Scientist: A tyrosine sits on a helix in the middle of this site, with acidic residues close by. The target is a response regulatory domain-containing protein from Mesonia: MENKIKIFLVDDQQIANFIMKKVISTLAIDCEVIAFDKPKEALSALSENKPHLIFLDLNMPLINGWQFLEYMQDDQETKVVILTSSIDPVDEKKSKEFPQVIHYETKPPSKEKIKAIISREIK

The starting binder is a nanobody, numbered sequentially along its chain: EVQLVESGGGLVQPGGSLRLSCVGSGRERVFPLMGWYRQAPGQEPEFLARITVLGKAEYADSVKGRFTISRDLAKSTVYLQMDYLKPEDTAVYYCNAKESRDSPPAWGQGTQVTVSS

Structure prediction before any mutation:
Amino acid sequence: MENKIKIFLVDDQQIANFIMKKVISTLAIDCEVIAFDKPKEALSALSENKPHLIFLDLNMPLINGWQFLEYMQDDQETKVVILTSSIDPVDEKKSKEFPQVIHYETKPPSKEKIKAIISREIK
Amino acid sequence: EVQLVESGGGLVQPGGSLRLSCVGSGRERVFPLMGWYRQAPGQEPEFLARITVLGKAEYADSVKGRFTISRDLAKSTVYLQMDYLKPEDTAVYYCNAKESRDSPPAWGQGTQVTVSS
């Protein structure tokens, strides 16, 4: 049994997931990172094996980030960080309606911000 | 348009078991809530069970402990395992699903379950 923090990356763009995996690997934090470019697969995995933290894109086809948050509402333990290219302040305000969302970040997030977020969840 | 296709109904003796299945259209689709109801002739529809995306199940008291709901998210399928069936369980069984909490539910065609010695 491993005590490391478990992280899901949910973004339909594989390059975004690859970049985030690389950034997290540089943080010297013991993390298990699983990337999903299909939100439905992330939801299926969430029902079987809860992560501590999800980095979630808003703009995804078929199942967008808002629908994803609605679908996971039974899970009050997993924390969500929204990563988005949106500059629309309505989106940030809307994110506050979801108690699972602990941060709203514009892409690309800084390495320092990612480290701070993940480090807080270890404690 | 949401379409639900039910299977698994039939005739069974008291004490027996059946497993119902309901497949939702559009395998790319996720239904936030899927459930089972039944209706005997001349009766109002009775809620039996429902299940969320993440697998949280709720049951009517009348079937708790005997019926089990489950789902396969990848196959867009919901199941109802019915054990220790009684003549009182005889009814048409319907699955339903919602695309959102505010939309009206879509219903399957119904499948007959008859429990008779």

How do they meet?

Colleague: That tyrosine is the target's Tyr71, touched by the binder's CDR1 and CDR2 loops. CDR1 also reaches target Lys40, and CDR2 reaches target Asp74. All structures and outcomes here are model predictions, not measurements, and real binding may differ.

Scientist: The first mutant is V30Y, in CDR1. Val30 rests against the target's Lys40, Ile63 and Tyr71. What does a ring do there?

Colleague: Predicted affinity falls, and the model cannot place the binder reliably. The loop as it stands may not accommodate so large a side chain.

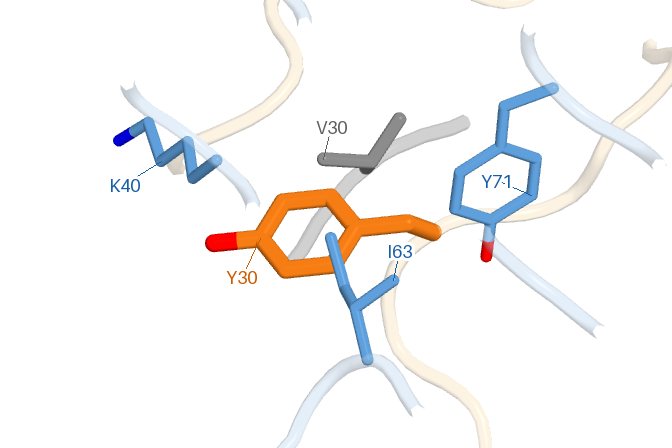
V30Y near target Lys40, Ile63 and Tyr71, with the old side chain gray, the new one orange and target residues blue. Each close-up shows one of several predicted models, with close polar atoms joined by dashes; the text follows the consensus of the predictions, so the two can differ.

Scientist: And V30Y together with S100R? Ser100, in CDR3, has no lasting contact with the target.

Colleague: The pair is computed to be unfavorable, again without a dependable pose. Adding arginine does not rescue the tyrosine.

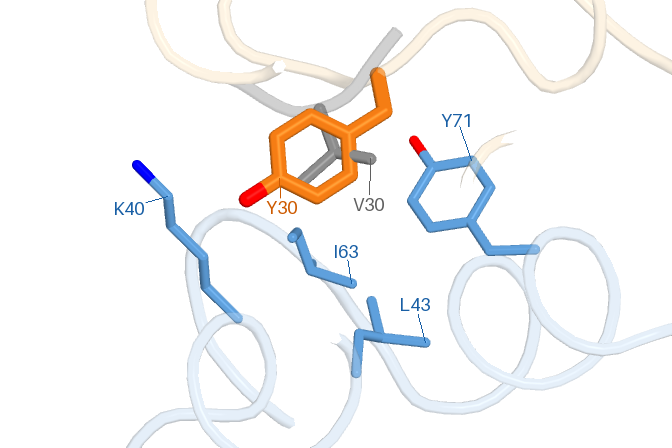
V30Y with target Lys40, Leu43, Ile63 and Tyr71.

Scientist: In CDR2, Val53 leans on target Tyr71. How does V53I fare?

Colleague: It is less likely to bind, by the model, and its placement is uncertain. Isoleucine adds just one carbon, so space beside the ring may be tight.

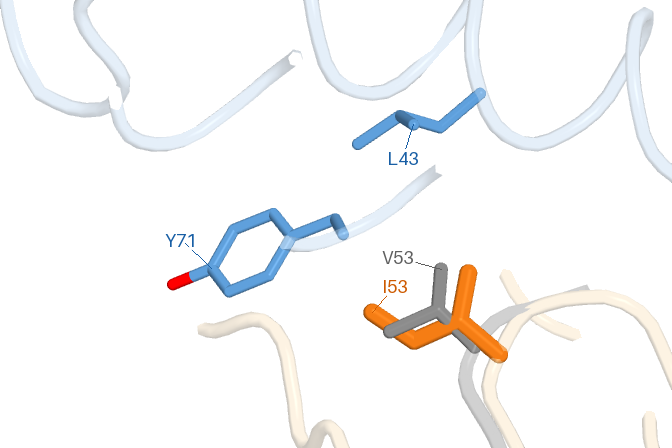
V53I with target Leu43 and Tyr71.

Scientist: Next come G55K, S100T and R101P together. Gly55 and Ser100 make no consistent contact, while Arg101 grazes the target's Glu70 and Gln73.

Colleague: Predicted affinity is about unchanged. Lys55 meets target Ser47 and forms a salt bridge with Glu48, while Thr100 and Pro101 hold no contact. An exposed salt bridge may be worth little, or the edits may offset one another.

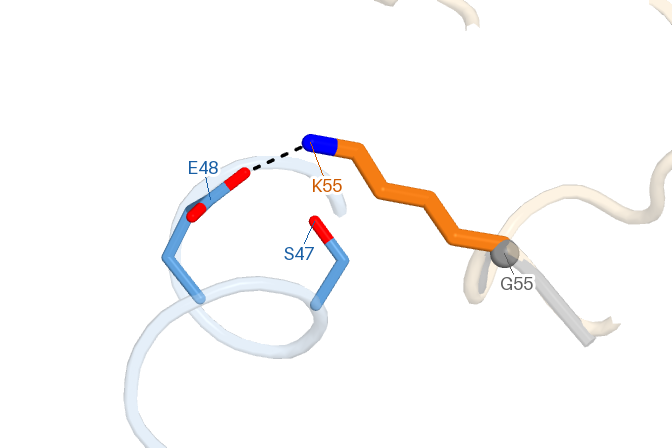
G55K with target Ser47 and Glu48.

Scientist: What about R101H alone, replacing that same lightly touching arginine?

Colleague: It is computed to be neutral. His101 makes no lasting contact, suggesting that Arg101 contributes little at this stage. The starting sequence remains the working design.

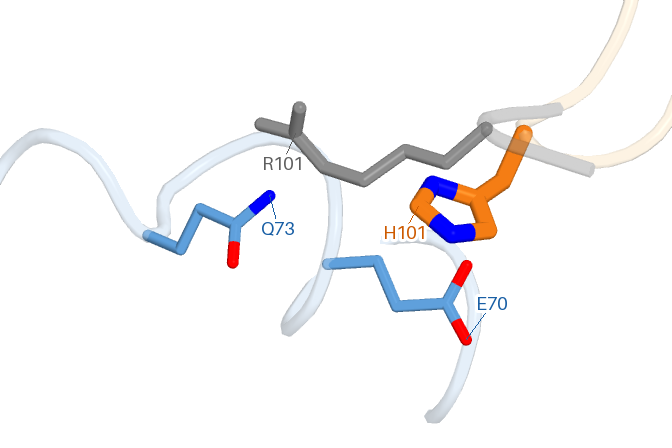
R101H with target Glu70 and Gln73.

Scientist: Thr52, in CDR2, sits against target Asp74 and hydrogen-bonds to it. What happens with T52H?

Colleague: Predicted affinity falls sharply, and no trustworthy pose emerges. Histidine can donate a hydrogen bond too, but its ring probably cannot match the position of threonine's compact hydroxyl.

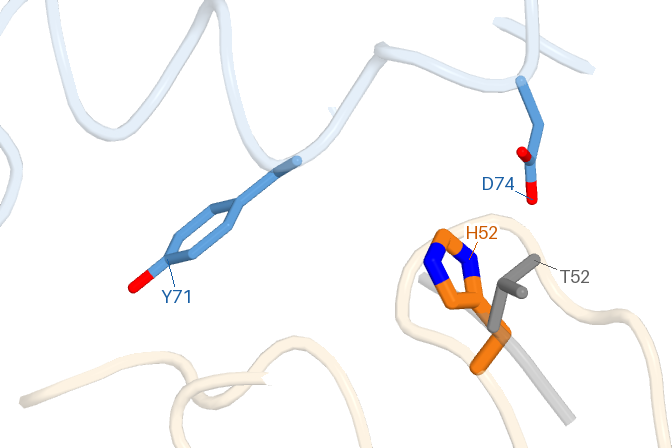
T52H with target Tyr71 and Asp74.

Scientist: Now L54I with R101Q. Leu54 nestles among the target's Leu46, Met72, Asp74 and Asp75, and Arg101 still just brushes the surface.

Colleague: This mutant is far less likely to bind, by the model, which finds no settled arrangement. Since other replacements of Arg101 are tolerated, I suspect L54I, though it is not isolated. Isoleucine branches nearer the backbone and may fit this hydrophobic patch poorly.

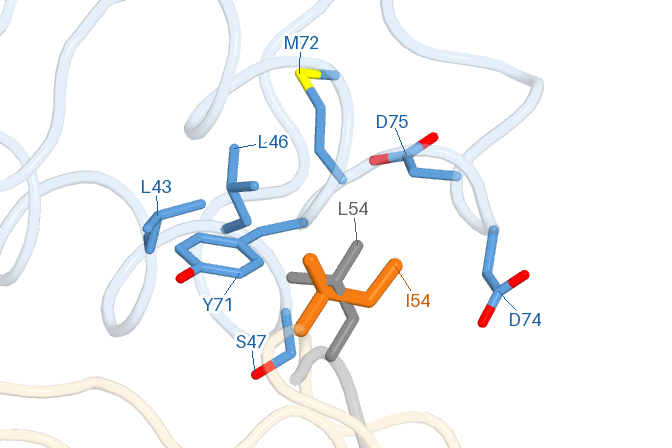
L54I with target Leu43, Leu46, Ser47, Tyr71, Met72, Asp74 and Asp75.

Scientist: Take V30Y, P32L and L33V, all in CDR1. Val30 touches target Lys40, Ile63 and Tyr71, Pro32 touches Tyr71, and Leu33 has no regular partner.

Colleague: Predicted affinity rises, and this becomes the working design. Tyr30 lies against target Lys40, Leu43 and Tyr71, with a backbone hydrogen bond to Tyr71. Leu32 covers target Glu70 and Tyr71, while Val33 stays out of contact.

Elsewhere, binder Glu28 gains a backbone hydrogen bond to target Lys40, and binder Arg29 meets target Gln67 and bonds to the backbone of Leu62. The framework's Leu73 lets go of target Lys40 and Leu43. V30Y alone is unfavorable, so its neighbors evidently matter. Removing proline may let the loop seat the ring, but P32L and L33V are not separated.

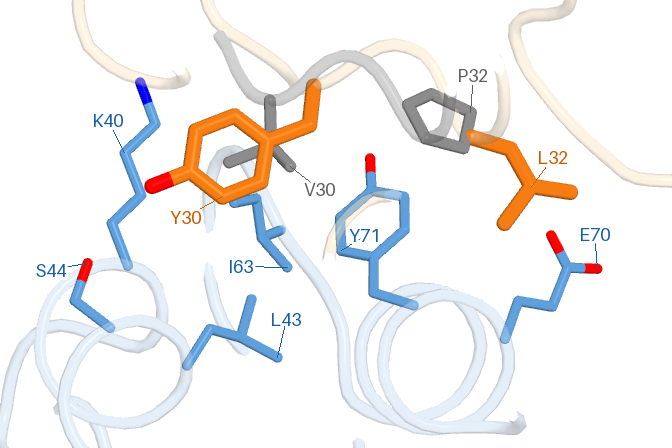
V30Y and P32L with target Lys40, Leu43, Ser44, Ile63, Glu70 and Tyr71.

Scientist: In that design, Ser100 skims target Glu70. What does S100R do?

Colleague: The edit is computed to be unfavorable. Arg100 only skims Glu70 too, and CDR1 shifts. The binder's Glu28 and Arg29 lose their holds on target Lys40 and Leu62, and the loop gains contacts with Gln67 and Ile63. That looks like a poor exchange.

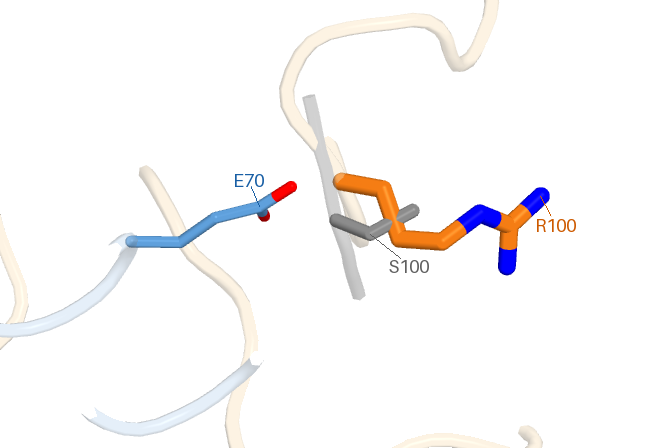
S100R with target Glu70.

Scientist: How about T52D, at the threonine that bonds to target Asp74?

Colleague: Predicted affinity falls steeply, with no reliable pose. Aspartate would replace a hydrogen-bond donor with a negative charge facing another. Taken with histidine, this suggests a need for a small, uncharged donor.

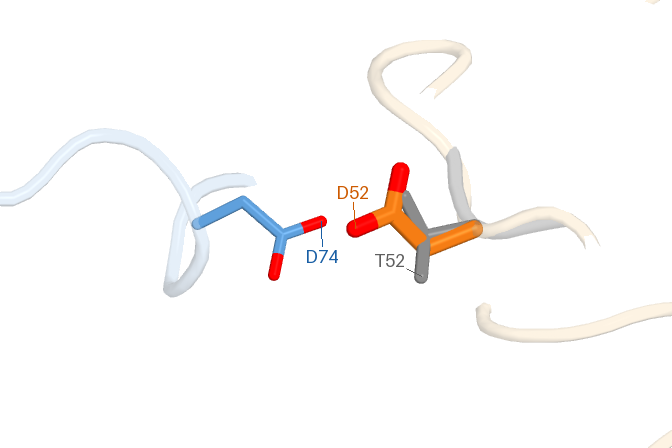
T52D laid onto the earlier design's pose, with target Asp74.

Scientist: Next, E28D with L32P. Glu28 has its backbone bond to target Lys40 and touches Leu62, while Leu32 covers target Glu70 and Tyr71.

Colleague: Together they are computed to be strongly unfavorable, and the binder's position is unresolved. Proline is back near Tyr30, as in the earlier unfavorable tyrosine mutants. The shorter acid at 28 could also be responsible.

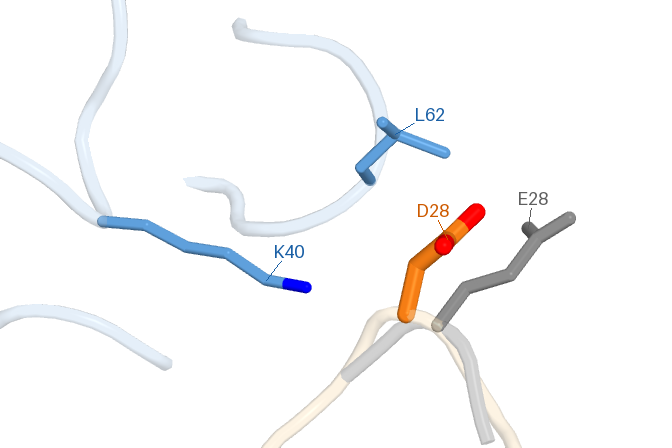
E28D with target Lys40 and Leu62.

Scientist: Gly55 still has no stable contact. What comes of G55R?

Colleague: It is more likely to bind, by the model, and is carried into the working design. Arg55 has no stable contact either, and binder Leu54 loses touch with target Asp75, so the contacts do not explain the gain. Attraction to nearby target acids is conceivable, although the mutant with lysine here shows no gain.

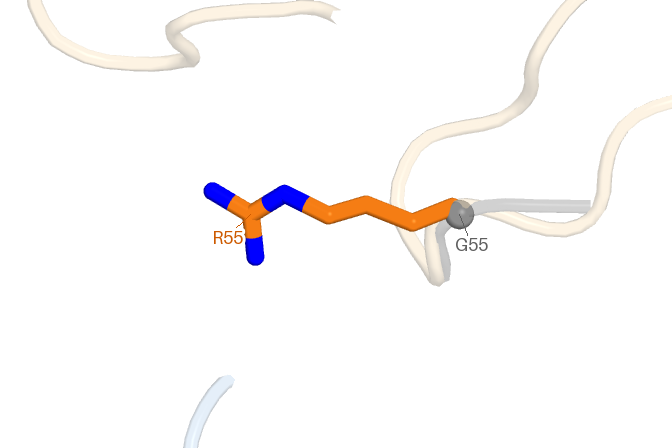
G55R, with no target residue close enough to be drawn.

Scientist: With Arg55 in place, Ser100 still grazes target Glu70. What does S100R give now?

Colleague: Predicted affinity falls. Arg100 does form a salt bridge with Glu70, but it also approaches the target's positively charged Lys94. CDR1 shifts as before, giving up its bonds to target Lys40 and Leu62. Those costs probably outweigh the bridge.

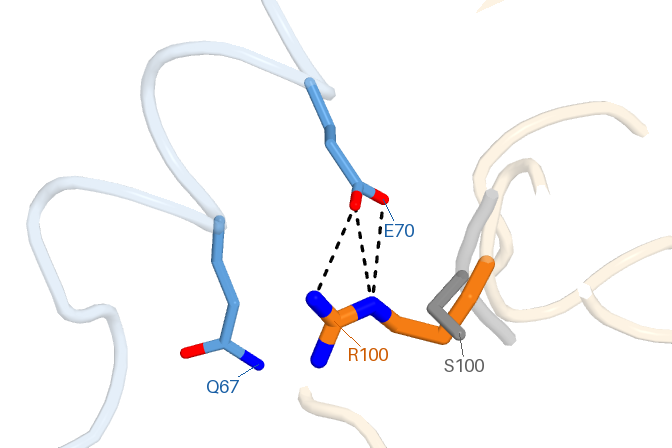
S100R with target Gln67 and Glu70.

Scientist: Consider V53I with K56S. Val53 contacts target Tyr71, and Lys56 lies against target Asp74.

Colleague: The mutant is much less likely to bind, by the model, and has no convincing pose. V53I is already unfavorable alone in the starting design. Losing lysine's positive charge beside Asp74 may add to the harm, but its share is unknown.

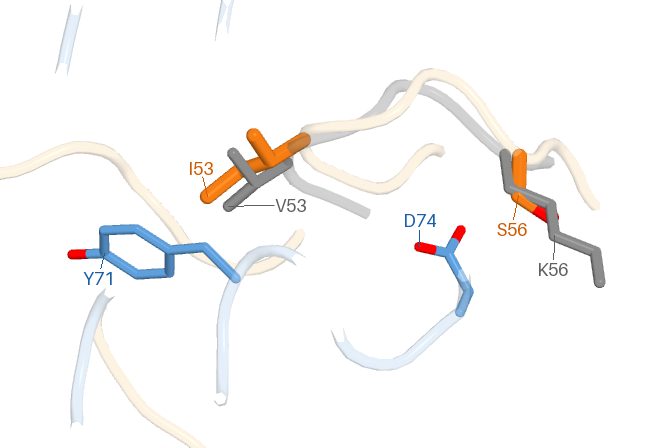
V53I and K56S with target Tyr71 and Asp74.

Scientist: And E28Y with R29N? Glu28 engages target Lys40 and Leu62, while Arg29 bonds to the Leu62 backbone and touches Gln67.

Colleague: Predicted affinity falls a long way. Tyr28 rests on target Gln67 instead, and Asn29 merely brushes Lys40. Binder Tyr30 picks up target Ile63, and Leu54 picks up Ser47 and Asp75, but these apparently cannot make up for the lost hydrogen bonds. Either edit could be responsible.

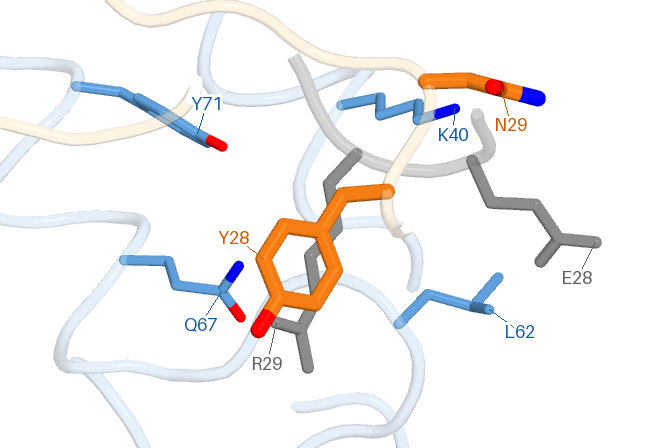
E28Y and R29N with target Lys40, Leu62, Gln67 and Tyr71.

Scientist: What about E28R alone, at that glutamate beside target Lys40 and Leu62?

Colleague: It is computed to be highly unfavorable, with no well-defined pose. Arginine may repel Lys40. Because the original hydrogen bond involves backbone, glutamate may also help by supporting the loop's shape, which would fit the aspartate and tyrosine mutants too.

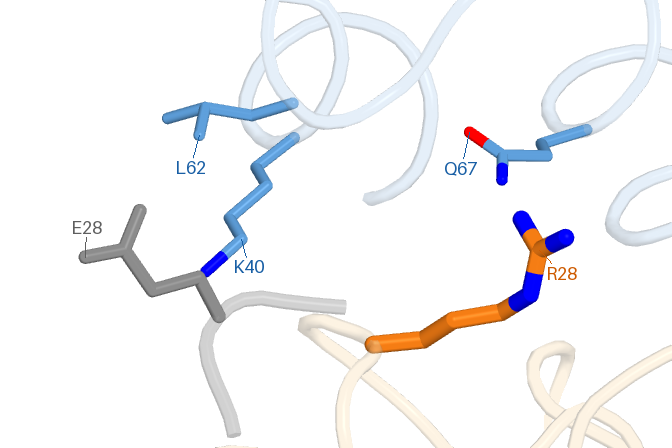
E28R laid onto the earlier design's pose, with target Lys40, Leu62 and Gln67.

Scientist: Now G26Y with R29S. Gly26 has no regular contact, and Arg29 holds target Leu62 and Gln67.

Colleague: Predicted affinity rises, and both edits join the working design. Tyr26 makes no lasting contact, Ser29 lightly touches target Leu62, Ile63, Gln67 and Tyr71, and binder Arg101 no longer leans on Glu70. The contacts offer no clear explanation, and neither edit can take the credit alone. Arg29's hydrogen bond does appear dispensable here.

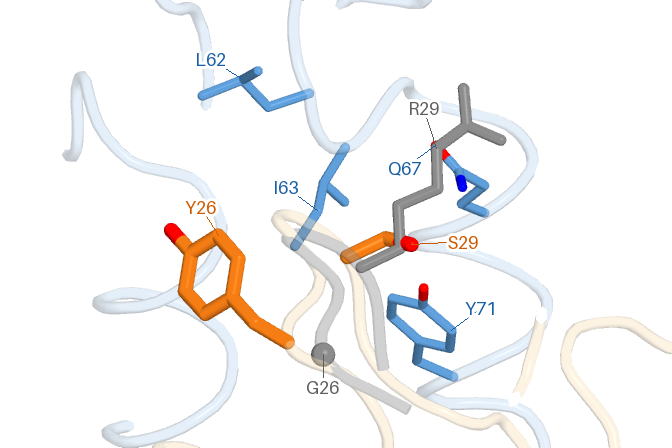
R29S and G26Y with target Leu62, Ile63, Gln67 and Tyr71.

Scientist: Tyr30 now contacts target Lys40, Leu43, Ile63 and Tyr71, keeping its backbone bond to Tyr71. What does Y30A do?

Colleague: It is far less likely to bind, by the model. Ala30 keeps the bond and contact with Tyr71 but loses the other partners. Binder Glu28 loses its bond to target Lys40, and binder Arg101 its salt bridge with Glu97, despite added CDR2 contacts. The ring probably fills space that helps hold the wider interface in position.

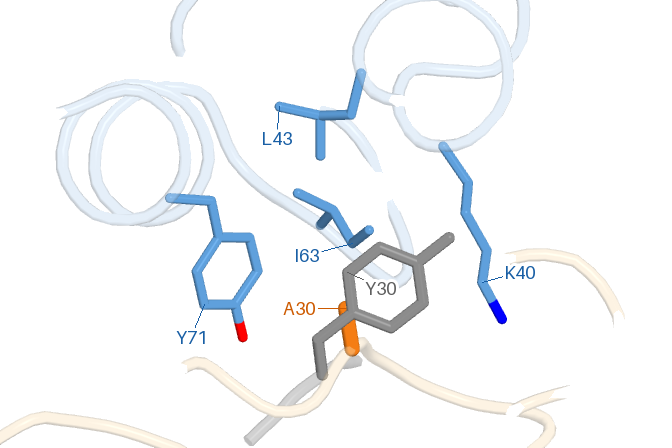
Y30A with target Lys40, Leu43, Ile63 and Tyr71.

Scientist: Which design is best overall?

Colleague: The one carrying G26Y, R29S, V30Y, P32L, L33V and G55R. Its predicted affinity is far above the starting design's, and its modelled interface is moderately confident. Its sequence is: EVQLVESGGGLVQPGGSLRLSCVGSYRESYFLVMGWYRQAPGQEPEFLARITVLRKAEYADSVKGRFTISRDLAKSTVYLQMDYLKPEDTAVYYCNAKESRDSPPAWGQGTQVTVSS

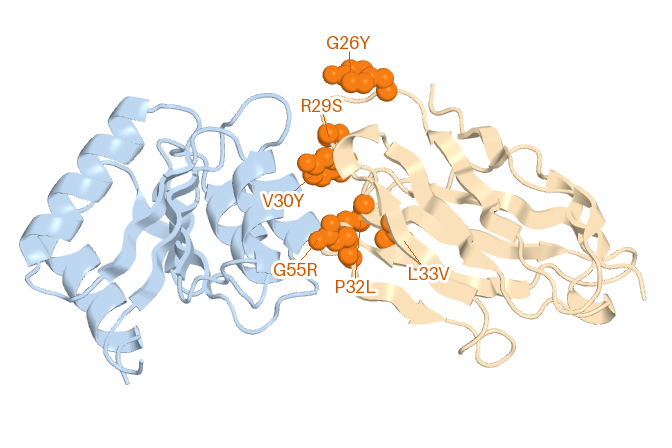
The final complex, with the target pale blue, the binder pale orange and side chains that differ from the start as orange spheres.

Scientist: So what does this target want from a binder?

Colleague: The predictions favor surrounding target Tyr71 with the binder's Tyr30, Leu32 and Val53. Position 30 benefits from a large ring reaching target Lys40, Leu43 and Ile63, in a loop that also carries Leu32 and Val33. They favor binder Glu28 beside target Lys40, Leu54 against target Leu46 and Met72, and Thr52's small hydroxyl at target Asp74, with Lys56 alongside. Binder Arg101 ends up bonding to target Glu70 and Glu97, though it is replaceable in the starting design. Tyr26, Ser29 and Arg55 belong to the favored binder for reasons the contacts leave open.

The predictions argue against extra bulk at binder position 53, histidine or an acid at 52, alanine at 30, and arginine at 28 or 100. Proline at 32 alongside Tyr30 and isoleucine at 54 are also suspect. Above all, they favor a close fit in CDR1 and CDR2 over extra salt bridges at the rim.